# Substitutions in a minibinder against alkylmercury lyase

The target is alkylmercury lyase from Pseudonocardia.

Target sequence: MRVELLVVPNCPHENVASQRLRQALDDAGHATTPVEVRTMTAEAVAGTPEFAGSPTILLDGVDPFAEHATGPGAFSCRVYRCEAGLSGAPSTEQLRQVLRR

Starting binder sequence: MKEGYFELLDEMKEFVTEEYNKALAEGDKEKGKLLIELYQRVANVEWEVKQEEDKEKIRKLIRELIEAIKESGYKEPALEFKRKLEKIVRENQ

Backbone model:
Amino acid sequence: MRVELLVVPNCPHENVASQRLRQALDDAGHATTPVEVRTMTAEAVAGTPEFAGSPTILLDGVDPFAEHATGPGAFSCRVYRCEAGLSGAPSTEQLRQVLRR
Amino acid sequence: MKEGYFELLDEMKEFVTEEYNKALAEGDKEKGKLLIELYQRVANVEWEVKQEEDKEKIRKLIRELIEAIKESGYKEPALEFKRKLEKIVRENQ
Repeated sequence: MRVELLVVPNCPHENVASQRLRQALDDAGHATTPVEVRTMTAEAVAGTPEFAGSPTILLDGVDPFAEHATGPGAFSCRVYRCEAGLSGAPSTEQLRQVLRR
Repeated sequence: MKEGYFELLDEMKEFVTEEYNKALAEGDKEKGKLLIELYQRVANVEWEVKQEEDKEKIRKLIRELIEAIKESGYKEPALEFKRKLEKIVRENQ
């Protein structure tokens, strides 16, 4: 399984997204799967239709949260709706759930 | 230096999240959508502040965000955020 974390430069939510993603991967039995962090330029975002704002997470090239995308244009911060409210990254539990597939 | 600004922006995110949870509990979908948009505005300002070194530009960004909170119907929270910003500005003189 290929796991990518796509972020804009200086994304304020990169660290929390990375930490939650690592925890969820470990919990799902993917302890040896690396998280590939890609820092996007505005040009790269324009060529990457899967990028729905920073951070975007791709599992084998697919955004498991694409239905949750609620923000404006892609070269910007993204908002996730979690059980506890709003966040700049998916919750660890949301990540565990999508990794069970 | 910038720690005060980031702490204030985090407080704004917490405030917006609390109001979002209230809107969900009330079944107010329109207010929920407004609060998602407002959260995104706070996050984007945080991103801009992280990249900005000009103090006057940082202050302008945060003042515009406080105005957006006020225009969203949150006059008293906006006044409190404005007071906190003014304290940060004085401490960074």

All structures and outcomes here are computed predictions, not measurements.

1. Asn21 to Ala, Leu35 to Phe and Glu46 to Asp are evaluated together against the starting design, the first reference, and the prediction is strongly unfavorable. Ala21, in the binder's first helix, loses the hydrogen bond from Asn to the backbone of target Ala84. In the second helix, position 35 still only grazes target Leu86, and Asp46 still meets target Pro12. The lost bond may contribute, but no substitution is isolated.

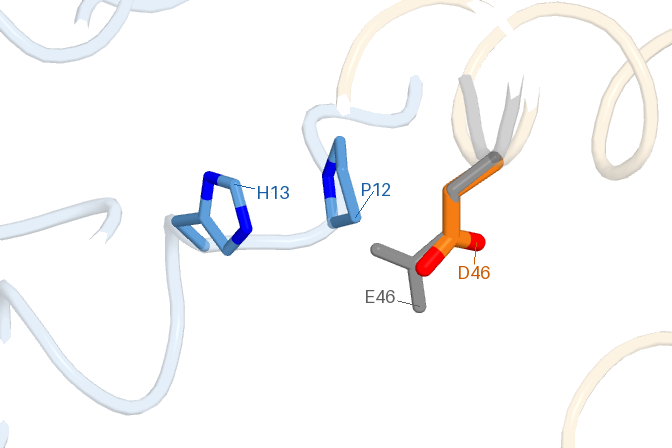
Glu46 to Asp is shown beside target Pro12 and His13, with the old side chain gray, the new one orange and target residues blue. Dashes in these pictures mark polar contacts in a single prediction; the text goes by what most predictions agree on, which may be fewer bonds.

2. Should the binder carry Lys13 to Pro, its affinity is predicted to fall sharply. The hydrogen bond to target His13 disappears, and the damage spreads: binder Glu46 leaves target Pro12, while binder Trp47 and Lys50 leave target Asn10. Proline lacks a backbone amide hydrogen, so it probably distorts the first helix and shifts the neighboring one.

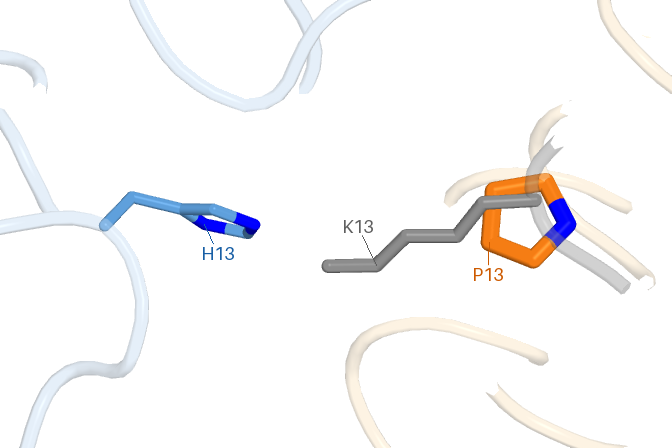
Lys13 to Pro is shown with target His13.

3. Taken alone, the Glu46 to Gln candidate is predicted to bind about as tightly as the reference. Gln has the reach of Glu and rests against target Pro12 in the same way, which suggests that this contact needs no negative charge. The reference stays.

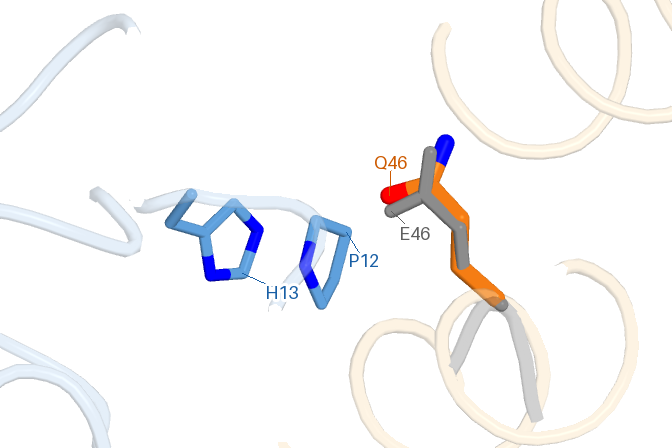
Glu46 to Gln is shown with target Pro12 and His13.

4. In simulations of the complex, the candidate with Tyr39 to Phe and Ala43 to Ser is predicted to bind more favorably than the reference. Phe39, in the second helix, keeps the ring against target Val79, Leu86 and Ser87 but gives up the hydroxyl's hydrogen bond to the backbone of target Gly88. Ser43 touches target Cys77, as Ala did. The ring appears to matter more than its hydroxyl, though the contacts do not explain the gain. Both substitutions enter the reference.

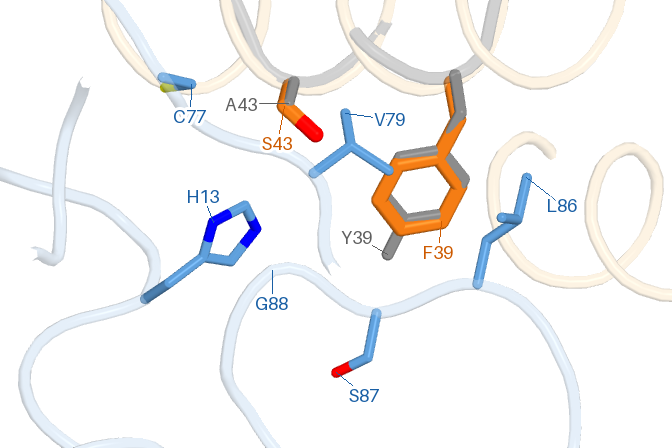
Tyr39 to Phe and Ala43 to Ser are shown with target Cys77, Val79, Leu86, Ser87 and Gly88.

5. Introducing Tyr20 to Asp and Gln51 to Leu greatly lowers the predicted affinity. Asp20 forms a salt bridge with target Arg81 and still touches target Leu86, but no longer covers target Gly85. Leu51 keeps the contact with target Asn10. Elsewhere, binder Thr17 loses its hydrogen bond to the target Leu86 backbone, and binder Trp47 parts from target Cys77. A salt bridge may be poor compensation for an aromatic surface, although Leu51 could share the responsibility.

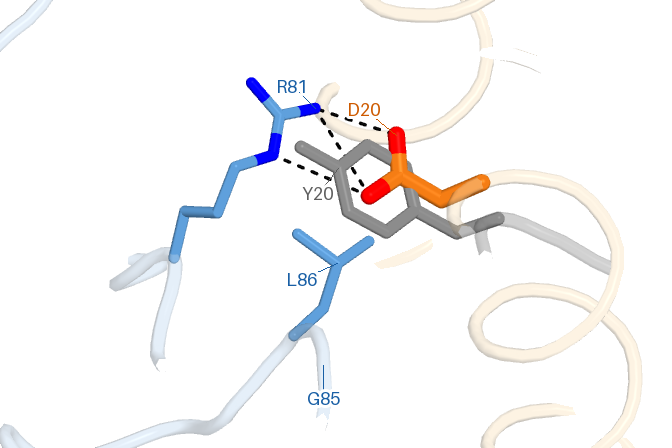
Tyr20 to Asp is shown with target Arg81, Gly85 and Leu86.

6. With Asn44 to Gln, Glu46 to Met and Lys50 to Met, the modelled hold on the target is much looser than the reference's. The longer Gln44 still hydrogen-bonds to the backbone of target Cys77 but no longer nestles against that residue. Met46 retains target Pro12, and Met50 retains target Asn10 and Pro12. Binder Thr17 detaches from target Gly85 and Leu86, and binder Ile36 from target Val79, suggesting that the whole binder sits differently.

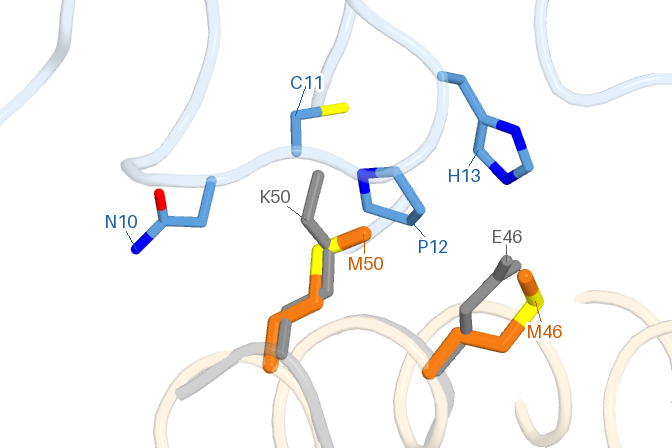
Lys50 to Met and Glu46 to Met are shown with target Asn10, Cys11, Pro12 and His13.

7. Phe39 to Gln and Gln40 to Arg are evaluated as a pair, and the computed call is strongly unfavorable. No reliable placement of the binder emerges. In the reference, Phe39 lies against target Val79, Leu86 and Ser87, while Gln40 touches target Val79 and hydrogen-bonds to the target Cys77 backbone. A polar amide probably suits this largely nonpolar patch poorly, and Arg adds bulk and charge beside it.

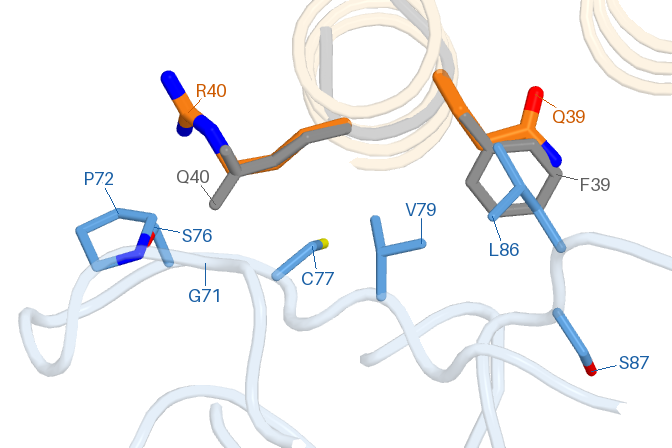
Gln40 to Arg and Phe39 to Gln are shown with target Ser76, Cys77, Val79, Leu86 and Ser87.

8. If the binder carries Tyr20 to Trp, Ile36 to Glu and Lys50 to Arg, its affinity is expected to rise. The larger ring of Trp20 keeps target Gly85 and Leu86 and extends to target Arg81. Glu36 gives up target Val79, stays against Leu86 and forms a salt bridge with Arg81. Arg50 keeps target Asn10 and Pro12 and adds a hydrogen bond to the backbone of target Cys11. Any of these could help, and unlike candidate 5, this one pairs with Arg81 while keeping a ring at position 20. All three substitutions are carried forward.

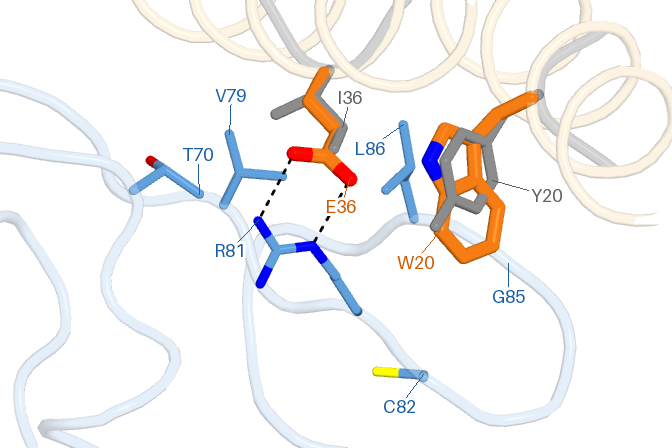
Tyr20 to Trp and Ile36 to Glu are shown with target Val79, Arg81, Gly85 and Leu86.

9. On its own, Arg90 to Lys is predicted to leave binding about as tight as in the reference. The position lies in the binder's fourth helix, where neither side chain makes lasting contact with the target, and the charge is conserved. Arg90 is retained.

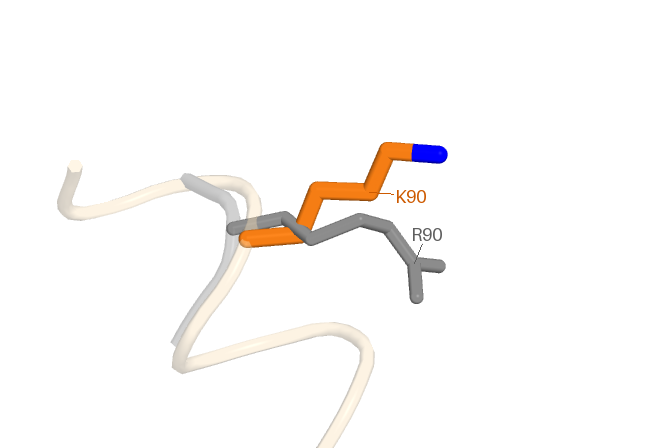
Arg90 to Lys is shown, with no target residue close enough to draw.

10. In the modelled complex, the Thr17 to Ser candidate is predicted to bind more favorably than the reference. Ser17 preserves the hydrogen bond to the backbone of target Leu86 and now also fits against that residue. Removing the methyl branch plausibly lets the first helix settle closer while keeping the hydroxyl. The gain belongs to this single substitution, which joins the reference.

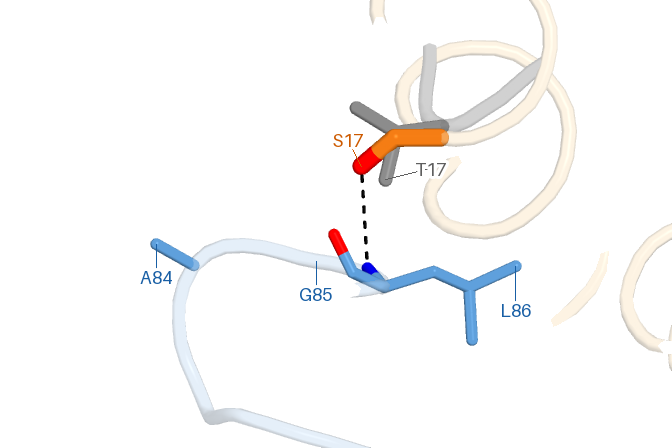
Thr17 to Ser is shown with target Ala84, Gly85 and Leu86.

11. Introducing Ser17 to Ala, Phe39 to Thr and Trp47 to Asn sharply lowers the predicted affinity, leaving the binder's position uncertain. Ala17 lacks the hydroxyl that bonds to target Leu86, and Thr39 lacks the ring. In the reference, Trp47 bridges two target loops, touching Val8, Asn10 and Pro12 on one side and Phe75, Ser76 and Cys77 on the other, with a hydrogen bond to the Pro9 backbone. Asn is probably too small to span them, but the three effects cannot be separated.

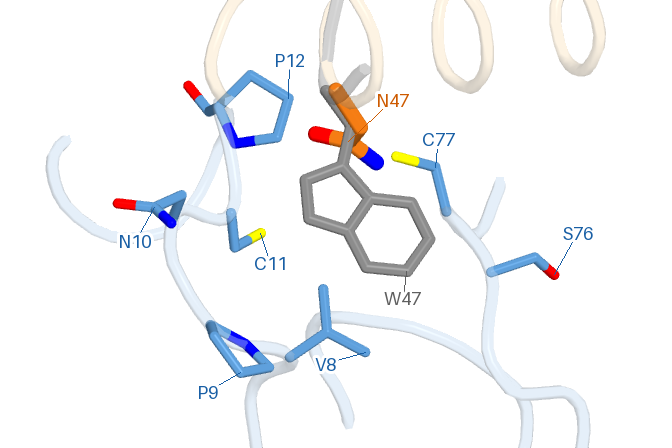
Trp47 to Asn, overlaid on the reference pose, is shown with target Val8 through Pro12, Ser76 and Cys77.

12. With Gln40 to Leu, the computed hold on the target is neither firmer nor looser. Leu40 trades the hydrogen bond to the target Cys77 backbone for nonpolar contact along Cys77, Arg78 and Val79, and binder Asn44 gains a hydrogen bond to target Ser76. These changes appear to balance, and Gln40 stays in the reference.

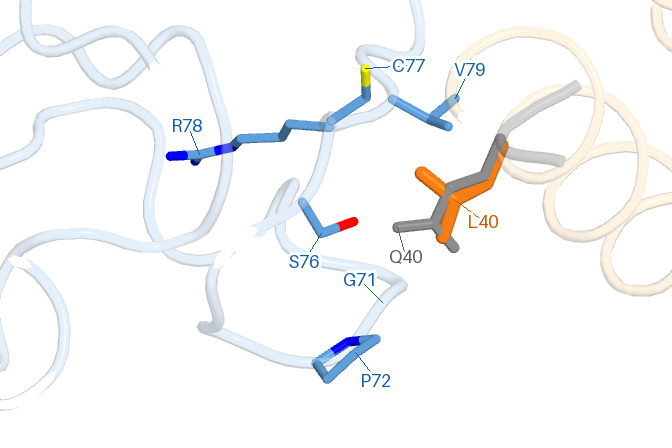
Gln40 to Leu is shown with target Ser76, Cys77, Arg78 and Val79.

13. Trp20 to Ile and Gln40 to Trp are evaluated together, and the prediction is markedly unfavorable. The model finds no dependable arrangement for the complex. Ile20 removes the broad ring that covers target Arg81, Gly85 and Leu86, while Trp40 may crowd target Cys77 and Val79, where the smaller Gln and Leu both fit.

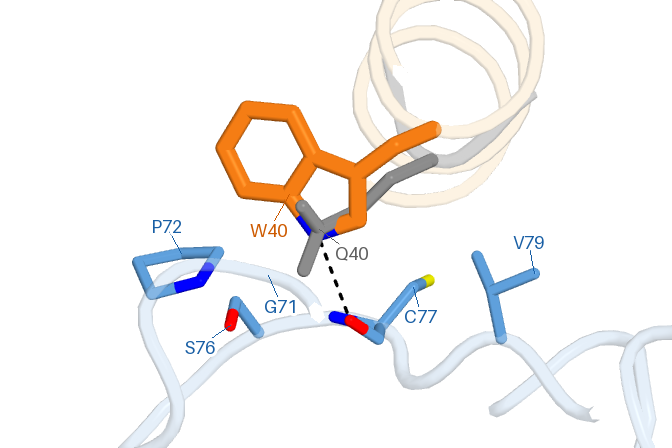
Gln40 to Trp is shown with target Gly71, Pro72, Ser76, Cys77 and Val79.

14. Should the binder carry Phe39 to Ile and Gln51 to Tyr, its affinity is expected to drop steeply. No trustworthy docking results. Ile is hydrophobic, but its branched shape may not reproduce the flat face that Phe presents to target Val79, Leu86 and Ser87. Tyr51 also places a bulky ring where Gln meets target Asn10, so the cause remains open.

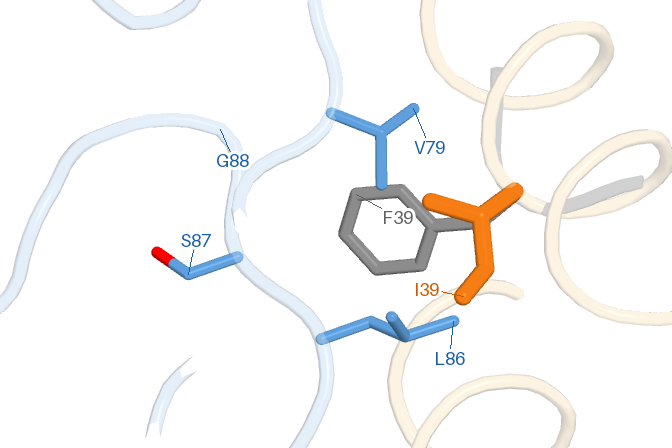
Phe39 to Ile, overlaid on the reference pose, is shown with target Val79, Leu86, Ser87 and Gly88.

15. The candidate with Ser17 to Phe and Glu46 to Ala is expected to bind far less tightly than the reference. Its placement is unresolved. Phe17 cannot make the side-chain hydrogen bond to target Leu86 and probably overfills a site that prefers Ser even to Thr. Ala46 may also be too short to reach target Pro12.

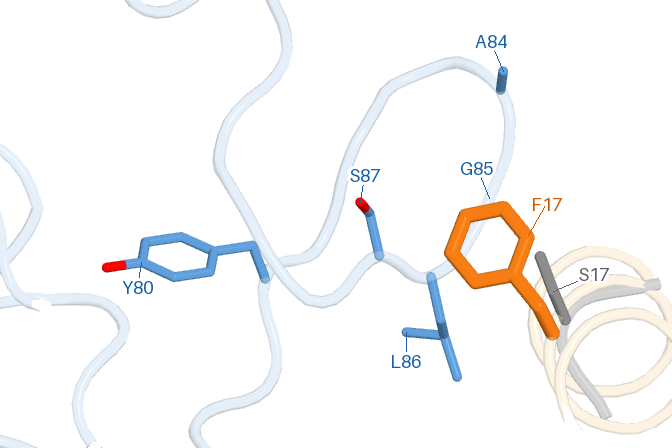
Ser17 to Phe, overlaid on the reference pose, is shown with target Tyr80, Ala84, Gly85, Leu86 and Ser87.

16. In simulations, the candidate with Phe39 to Leu and Glu46 to Asp is predicted to bind far less favorably than the reference. Again the binder cannot be placed reliably. Every nonaromatic residue tried at position 39 accompanies a large loss, suggesting that the patch around target Val79 and Leu86 needs a ring. However, Asp46, which shortens the side chain facing target Pro12, also appears in candidate 1 and could contribute.

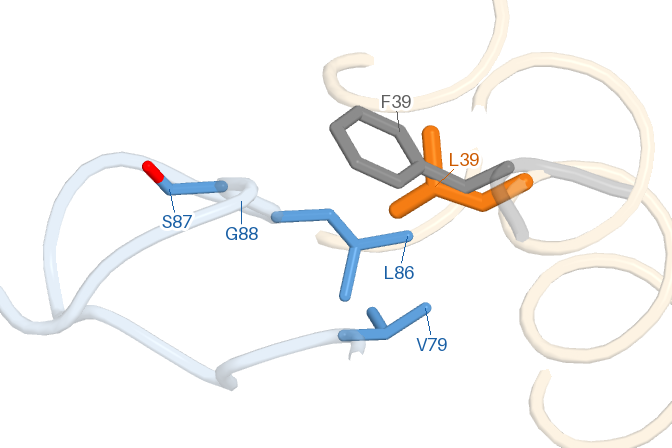
Phe39 to Leu, overlaid on the reference pose, is shown with target Val79, Leu86, Ser87 and Gly88.

17. Introducing Lys13 to His and Glu46 to Ile keeps the predicted affinity about level. The binder's new histidine only brushes target His13, without the former hydrogen bond, and Ile46 maintains contact with target Pro12. Binder Arg50 exchanges its packing against target Asn10 for a hydrogen bond to that residue's backbone. The bond from Lys13 thus seems dispensable, which supports helix distortion as the explanation for candidate 2. The reference is unchanged.

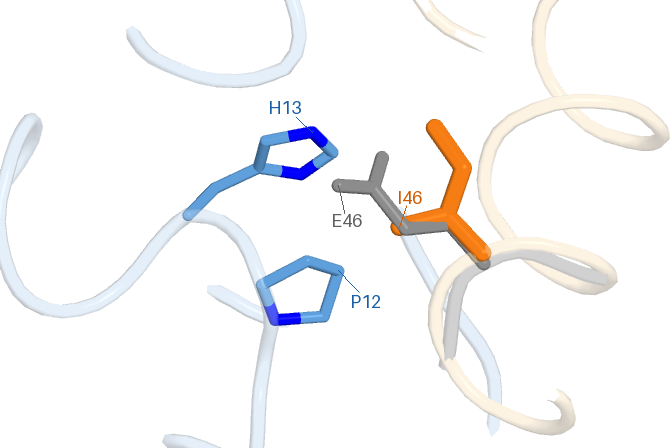
Glu46 to Ile is shown with target Pro12 and His13.

The best design overall is candidate 10, which carries Thr17 to Ser, Tyr20 to Trp, Ile36 to Glu, Tyr39 to Phe, Ala43 to Ser and Lys50 to Arg. It is predicted to bind far better than the starting design, and its interface is modelled with confidence.

Final binder sequence: MKEGYFELLDEMKEFVSEEWNKALAEGDKEKGKLLEELFQRVSNVEWEVRQEEDKEKIRKLIRELIEAIKESGYKEPALEFKRKLEKIVRENQ

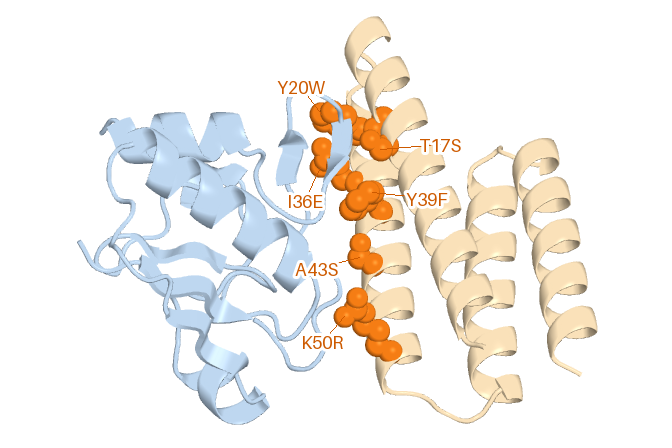
The final complex is shown with the target pale blue, the binder pale orange and the side chains that differ from the start as orange spheres.

Against this target, the predictions favor three aromatic anchors on the binder's first two helices: Trp20 over target Arg81, Gly85 and Leu86, Phe39 against target Val79, Leu86 and Ser87, and Trp47 between the target loops bearing Pro12 and Cys77. Around them, they favor polar side chains that reach the target backbone: a small Ser17 to Leu86, Asn21 to Ala84, Asn44 to Cys77 and Arg50 to Cys11. Binder Glu36 complements target Arg81, and binder position 43 stays small beside target Cys77. There is latitude at binder position 40 (Gln or Leu) and position 46 (Glu, Gln or Ile).

The predictions disfavor proline at binder position 13. They also argue against removing the aromatic rings or adding bulk at binder positions 17 and 40, although that evidence comes from combined substitutions.